# Substitutions in a nanobody against a glycine cleavage H protein domain

The target was the lipoyl-binding domain of the probable glycine cleavage system H protein from Korarchaeum cryptofilum.

Target sequence: RAIIGITSYAIEQLGDITFLEVKPKGTLIKKGEVLGVVESSKTTEKIYAPVSGEIVEINRDCGVVEEGSSEVPIGLEKIVEDPYEEGWIVVLE

Starting nanobody (VHH), numbered sequentially along the chain: QVQLQESGGGLVQPGGSLRLSCAASGFTVYDANMSWVRQAPGEGREWVSRIYEGGDSTYYADSVKGRFTIARDNVKNTLYLLMDSLKSDDTAVYYCARLAWDSETGEPIYYWGQGTQVTVSS

The two are predicted to dock like this:
Amino acid sequence: RAIIGITSYAIEQLGDITFLEVKPKGTLIKKGEVLGVVESSKTTEKIYAPVSGEIVEINRDCGVVEEGSSEVPIGLEKIVEDPYEEGWIVVLE
Amino acid sequence: QVQLQESGGGLVQPGGSLRLSCAASGFTVYDANMSWVRQAPGEGREWVSRIYEGGDSTYYADSVKGRFTIARDNVKNTLYLLMDSLKSDDTAVYYCARLAWDSETGEPIYYWGQGTQVTVSS
């Protein structure tokens, strides 16, 4: 079980996060593969899987949305404000 | 094939207005996450506005909030950026961009137009 987030250094480079989309819950991801994308006021970045696993949890309370969802992200500021605790993105198993 | 063509840029005096258009083909603008991104000489890119797929929810950077409006025309399949109260700091090349996922590779892809120049000068 691995909790995946964005480092504080990467957060400093992004500015305001405007969109964070990940592959759907249940997707099997290999180490080094792209599991998501983040867009900000300054740039866009890919989110790479640091380990292999299945996406079992997505942090919807922080505005993370699944690929193909039409949901409006709410709560993305939590990722910037608390990237190491509340601001997690996905859980891999 | 996905294509994006920006138009409507030009030279305008401070306080003026412009409407940028982005004609899209190969996909439906309503179903896409679309952005306007600008780049001034010697500076990085700035995402000035975004419209979220499947609705009318939008984002504006603080630098343009209250002055710029993103909109789309689903009949013409065209994205717009309506720019009012233009300032010299708005001088840049403006690009429309579409975020999509490549079904073959599973990778996120940004499609960009060629850009349209906006120059705000007295």
């Amino acid at each position: 079980r691995a909790i995946i987030g964005i480092t504080s250094y990467a957060i400093e480079q992004l500015g305001d996060i405007t969109f964070l989309e990940v592959k759907p819950k249940g997707t099997l991801i290999k180490k080094g593969e792209v599991l998501g994308v983040v867009e900000s006021s300054k740039t866009t970045e890919k989110i790479y899987a640091p380990v292999s696993g299945e996406i079992v949890e997505i942090n919807r309370d922080c505005g993370v949305v699944e690929e193909g969802s039409s949901e409006v992200p709410i709560g993305l500021e939590k990722i910037v404000e608390d990237p190491y605790e509340e601001g997690w993105i996905v859980v891999l198993e | 094939q996905v294509q994006l063509q920006e138009s409507g840029g030009g030279l305008v005096q401070p306080g003026g207005s412009l409407r940028l258009s982005c004609a899209a083909s190969g996909f439906t603008v309503y179903d896409a996450n679309m952005s306007w991104v600008r780049q001034a000489p010697g500076e990085g890119r700035e995402w000035v506005s975004r419209i979220y797929e499947g609705g009318d929810s939008t984002y504006y950077a603080d630098s343009v909030k209250g002055r710029f409006t993103i909109a789309r025309d689903n009949v013409k399949n065209t994205l717009y950026l309506l720019m009012d109260s233009l300032k010299s700091d708005d001088t840049a090349v403006y690009y429309c961009a579409r975020l999509a996922w490549d079904s073959e590779t599973g990778e996120p892809i940004y499609y960009w137009g060629q850009g349209t120049q906006v120059t705000v000068s007295s």

All structures and effects on binding were computed predictions, not measurements.

## Y59I

With Y59I in CDR2, the predicted interface was far less stable than that of the starting design, which remained the current lead. Y59 had rested against T18 on a target strand, whereas the mutant could not be placed reliably on the target. Isoleucine is hydrophobic but shorter and branched near the backbone, so it may have lacked the reach and flat face of the ring.

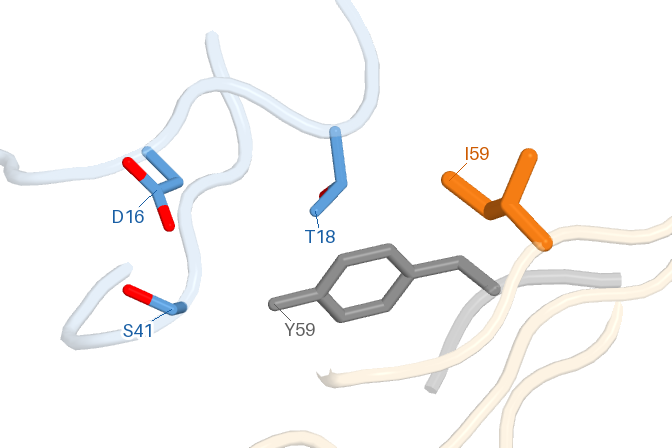
Y59I near target D16, T18 and S41, with the old side chain in gray, the new one in orange and target residues in blue. Each close-up shows one of several predicted models, with close polar atoms joined by dashes; the text follows the consensus of the predictions, so the two can differ.

## R50Y

Of the current lead and the CDR2 mutant R50Y, the lead was by far the better predicted binder. R50 had lain against target F19 and formed a salt bridge with target E39. The mutant had no dependable binding geometry. Tyrosine could in principle contact F19, but it has no positive charge to offer E39.

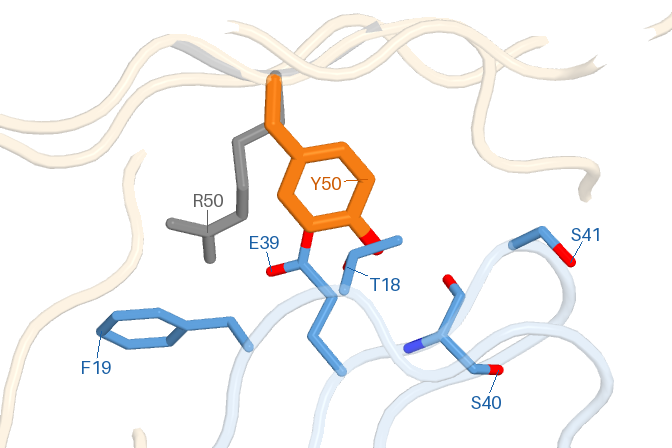
R50Y overlaid on the earlier design's pose, with target T18, F19, E39, S40 and S41.

## P108D

P108D in CDR3 amounted to a large loss in predicted binding. P108 had nestled against target V34, V37 and K46, and no convincing complex emerged with aspartate. Although a carboxylate might pair with K46, it probably fitted poorly beside the valines, and losing proline may also have loosened the binder loop.

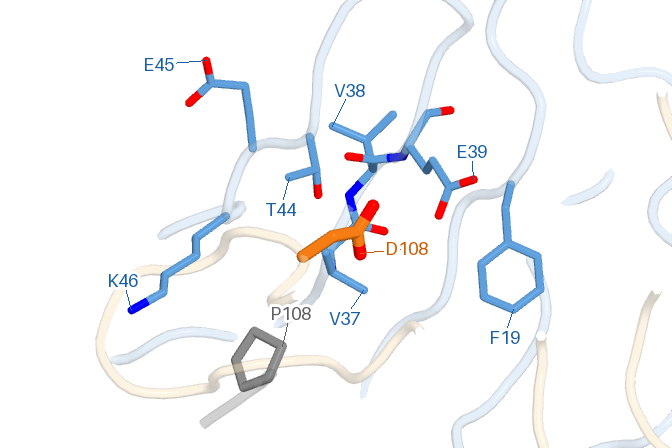
P108D overlaid on the earlier design's pose, with target residues including V37, T44 and K46.

## Y52H

For Y52H in CDR2, binding was expected to fall sharply. Y52 had hydrogen-bonded to the backbone of target T18 while its ring met target F19 and P73. The mutant's placement was uncertain. The smaller, more polar histidine may have been unable to reach that backbone while covering the nonpolar side chains.

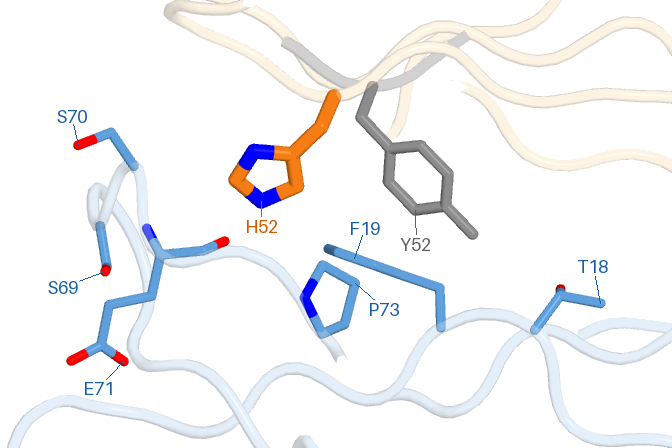
Y52H with target T18, F19, S69, S70, E71 and P73.

## Y52M

The modelled interface was less stable after Y52M, though the decline was smaller than with histidine. The mutant's contacts could not be assigned with confidence. A flexible, nonpolar methionine might suit target F19 and P73 better than histidine, but it cannot donate the hydrogen bond to the target T18 backbone.

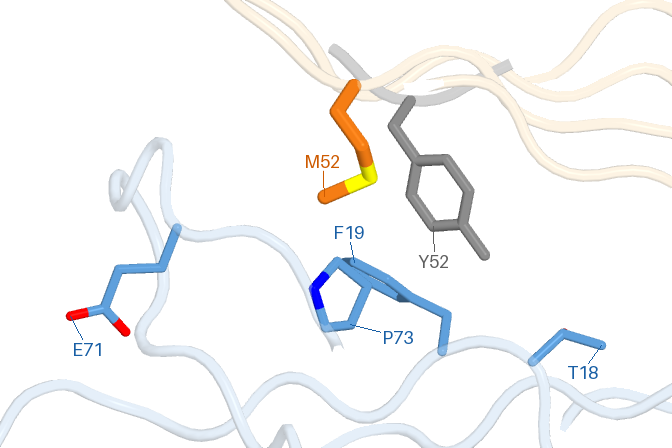
Y52M with target T18, F19, E71 and P73.

## G55S

Between the current lead and the CDR2 mutant G55S, the better predicted binder was the mutant, which became the new lead. G55 had made no consistent contact with the target, while S55 just grazed V72 in a target loop. So light a touch hardly explained the gain. Serine may also have steadied CDR2 by restricting a backbone that glycine left flexible.

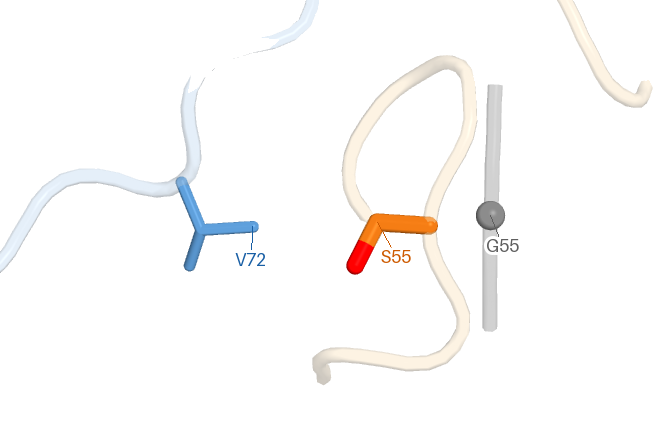
G55S with target V72.

## R50M

R50M, made on the lead carrying G55S, was judged a large loss for predicted binding. No reliable bound arrangement was found. Methionine resembles the nonpolar stem of arginine and might still have met target F19, so the missing salt bridge to target E39 was a likely cause.

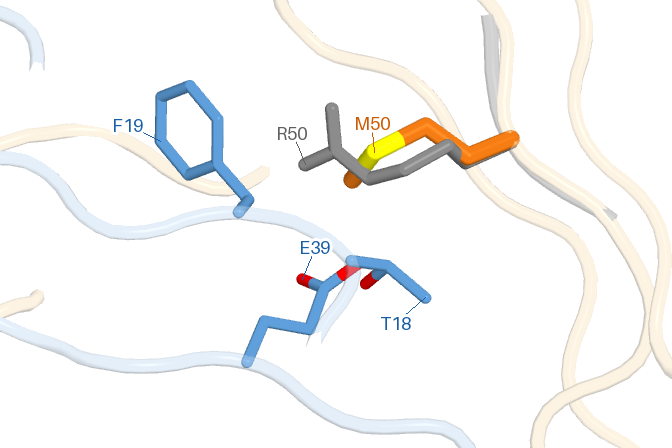
R50M overlaid on the earlier design's pose, with target T18, F19 and E39.

## E107Q

The model expected binding to drop steeply with E107Q in CDR3. In the current lead, E107 formed a salt bridge with K46 on a target strand. Q107 lay against target V34 but lacked that bridge. Because glutamine is nearly the same size and shape as glutamate, the result pointed to the negative charge as the important feature.

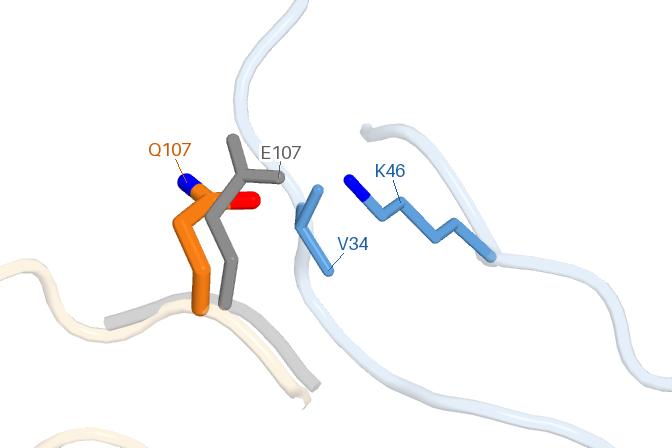
E107Q with target V34 and K46.

## N33P

After N33P in CDR1, the computed interface was much less stable. N33 had sat against target F19, and the mutant gave no trustworthy complex. Proline removes the backbone amide hydrogen and constrains the chain, so it may have distorted this part of the binder as well as altering the contact with F19.

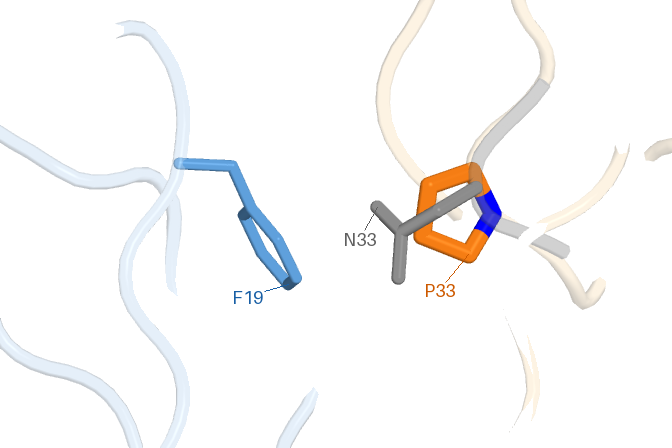
N33P overlaid on the earlier design's pose, with target F19.

## Y59K

Compared with the Y59K mutant, the current lead was predicted to bind far better. The substitution removed the ring that had contacted target T18, and the position of the lysine remained uncertain. Any attraction to nearby target D16 apparently failed to compensate, suggesting that a long, charged chain was no replacement for tyrosine.

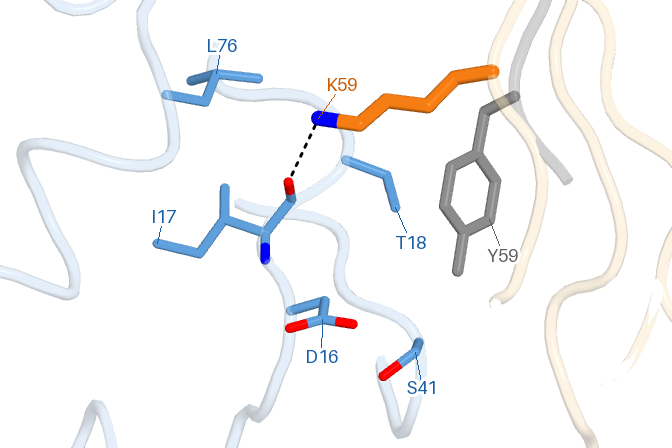
Y59K with target D16, I17, T18, S41 and L76.

## Y52H in the G55S background

Y52H, now combined with S55, again represented a large loss in predicted binding. The lead's contacts from Y52 to target T18, F19 and P73 gave way to a poorly defined complex. The nearby serine evidently did not make histidine any more acceptable.

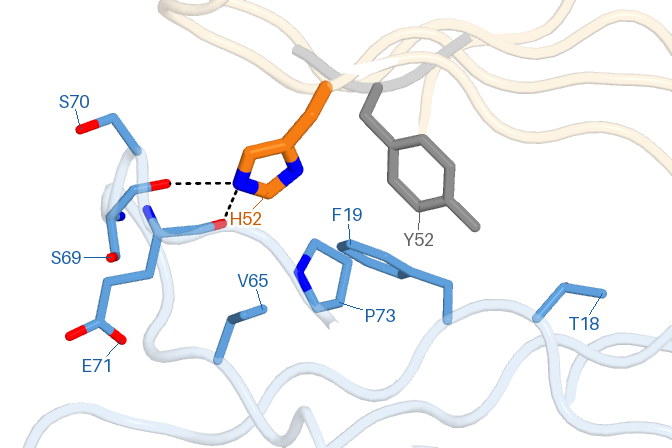
Y52H with target residues including T18, F19, V65 and P73.

## Y52F

For Y52F, the prediction was a steep fall in binding. Phenylalanine kept the ring that had met target F19 and P73 and lacked only the hydroxyl, yet the mutant could not be positioned with confidence. This implicated the hydrogen bond to the target T18 backbone, although the contacts did not explain why methionine had cost less in the earlier background.

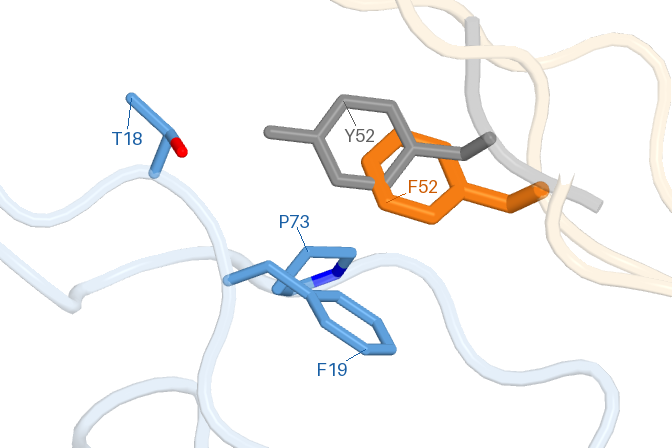
Y52F with target T18, F19 and P73.

## Y59L

The interface after Y59L was predicted to be far less stable. No well-defined contact replaced that of Y59 with target T18. Leucine branches farther from the backbone than isoleucine, so branching position alone was unlikely to explain the losses here. Isoleucine, lysine and leucine all lacked tyrosine's ring and hydroxyl, and these mutants did not separate the two features.

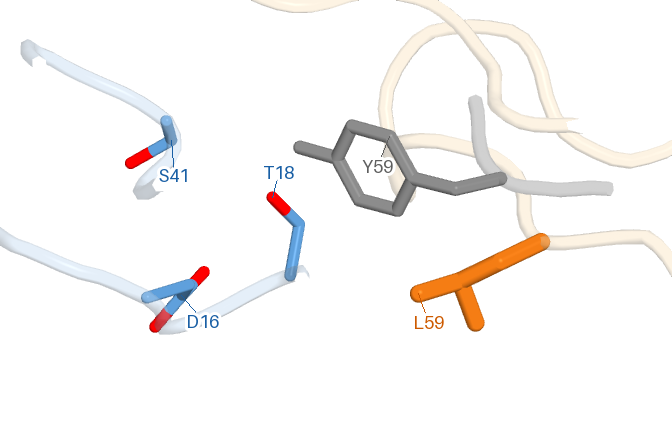
Y59L with target D16, T18 and S41.

## R50L

Of the current lead and R50L, the lead was much the stronger binder in the model. The mutant had no credible placement on the target. Leucine offered a nonpolar surface of the kind that suits target F19, but presumably left target E39 without its charged partner.

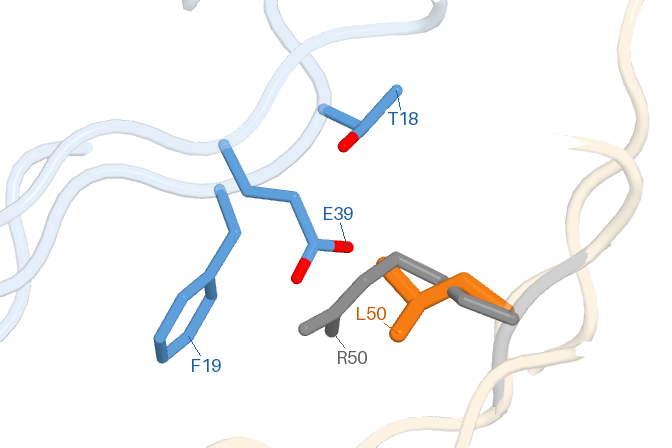
R50L overlaid on the earlier design's pose, with target T18, F19 and E39.

## Y110F

Y110F in CDR3 counted as a loss for predicted binding. Y110 had hydrogen-bonded to target E39 and leaned against target T44. F110 kept the T44 contact but lost the hydrogen bond. The retained ring contact may have limited the damage, while the decline suggested that E39 benefited from neutral donors as well as a positive charge.

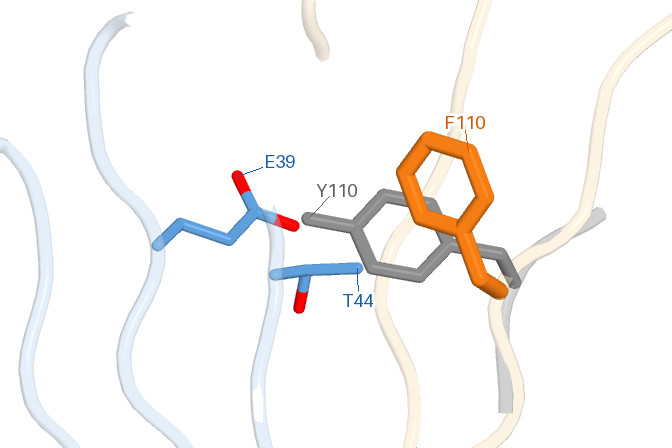
Y110F with target E39 and T44.

## R50G

Binding was expected to decline sharply with R50G. Glycine removed the side chain that had engaged target F19 and E39, and the resulting complex was unreliable. Aromatic, aliphatic and minimal replacements had all fared far worse than arginine, consistent with a need for its charge and reach.

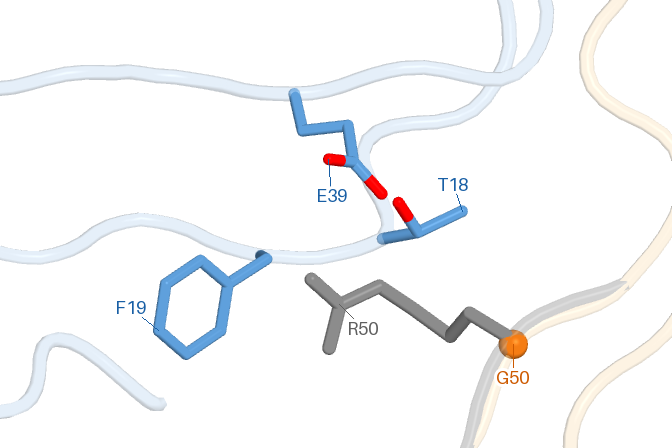
R50G overlaid on the earlier design's pose, with target T18, F19 and E39.

## E53R

With E53R in CDR2, the predicted interface was more stable, and this mutant became the current lead. E53 had placed a negative charge close to target E21, whereas R53 settled against G68 in a target loop. Relief of the repulsion, the new contact or both could have produced the gain. No neutral replacement was tested to show whether a positive charge was needed.

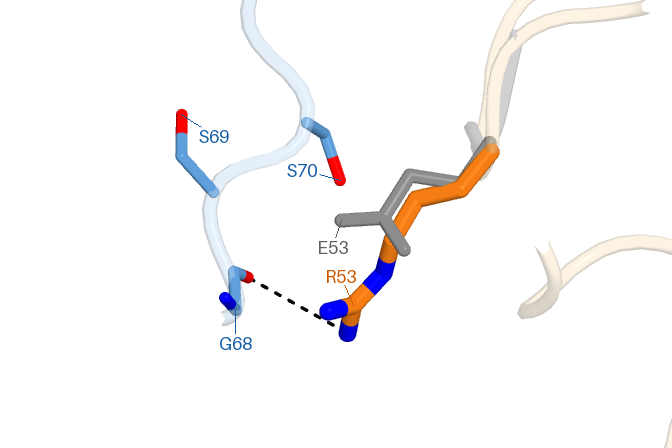
E53R with target G68, S69 and S70.

## Final design: G55S and E53R

The best design carried G55S and E53R. It was predicted to bind far better than the starting nanobody, with moderate confidence in the modelled interface.

Final sequence: QVQLQESGGGLVQPGGSLRLSCAASGFTVYDANMSWVRQAPGEGREWVSRIYRGSDSTYYADSVKGRFTIARDNVKNTLYLLMDSLKSDDTAVYYCARLAWDSETGEPIYYWGQGTQVTVSS

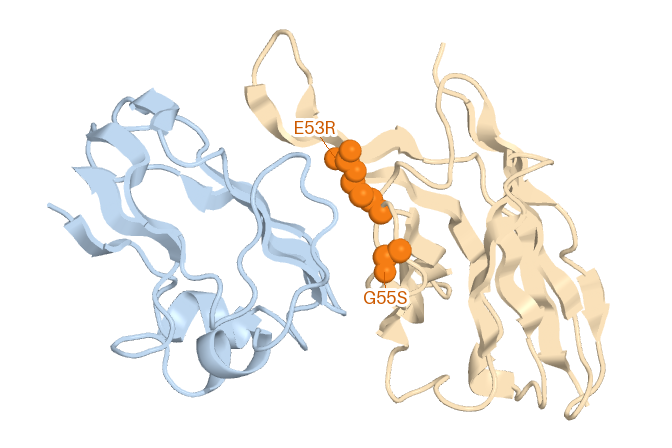
The whole final complex, with the target in pale blue, the binder in pale orange and the G55S and E53R side chains as orange spheres.

## What the predictions favored

The predictions favored a binder that covered the target strands around T18, F19 and V37 while pairing with the neighbouring charges. Target E39 was best served by arginine at binder position 50 and a tyrosine hydroxyl at 110, and target K46 by a negative charge at 107. Among the residues tried, tyrosine was preferred at binder position 52, where it combined a hydrogen bond to the target backbone with nonpolar contact, and at 59 against target T18. Binder P108 suited target V34 and V37, and binder N33 was preferred to proline beside target F19. Near the target loop bearing G68 and V72, the binder did better with serine at 55 and arginine at 53.

Other binder positions contributed to the modelled interface but were never varied. S35 and W47 hydrogen-bonded to target E39, and W47 also lay along target S41 to T44. L99 covered target F19 and V37, W101 hydrogen-bonded to target E21 within a broad contact patch, S57 met target V72, and the G106 backbone hydrogen-bonded to target K23. Binder D62 remained near target D16, a possible repulsion of unknown cost.

The predictions argued against neutralizing binder R50 or E107, removing the hydroxyl of Y52 or Y110, or exchanging Y52 or Y59 for smaller or nonaromatic side chains. They also disfavored proline at binder position 33, aspartate at 108, and glutamate at 53 close to target E21.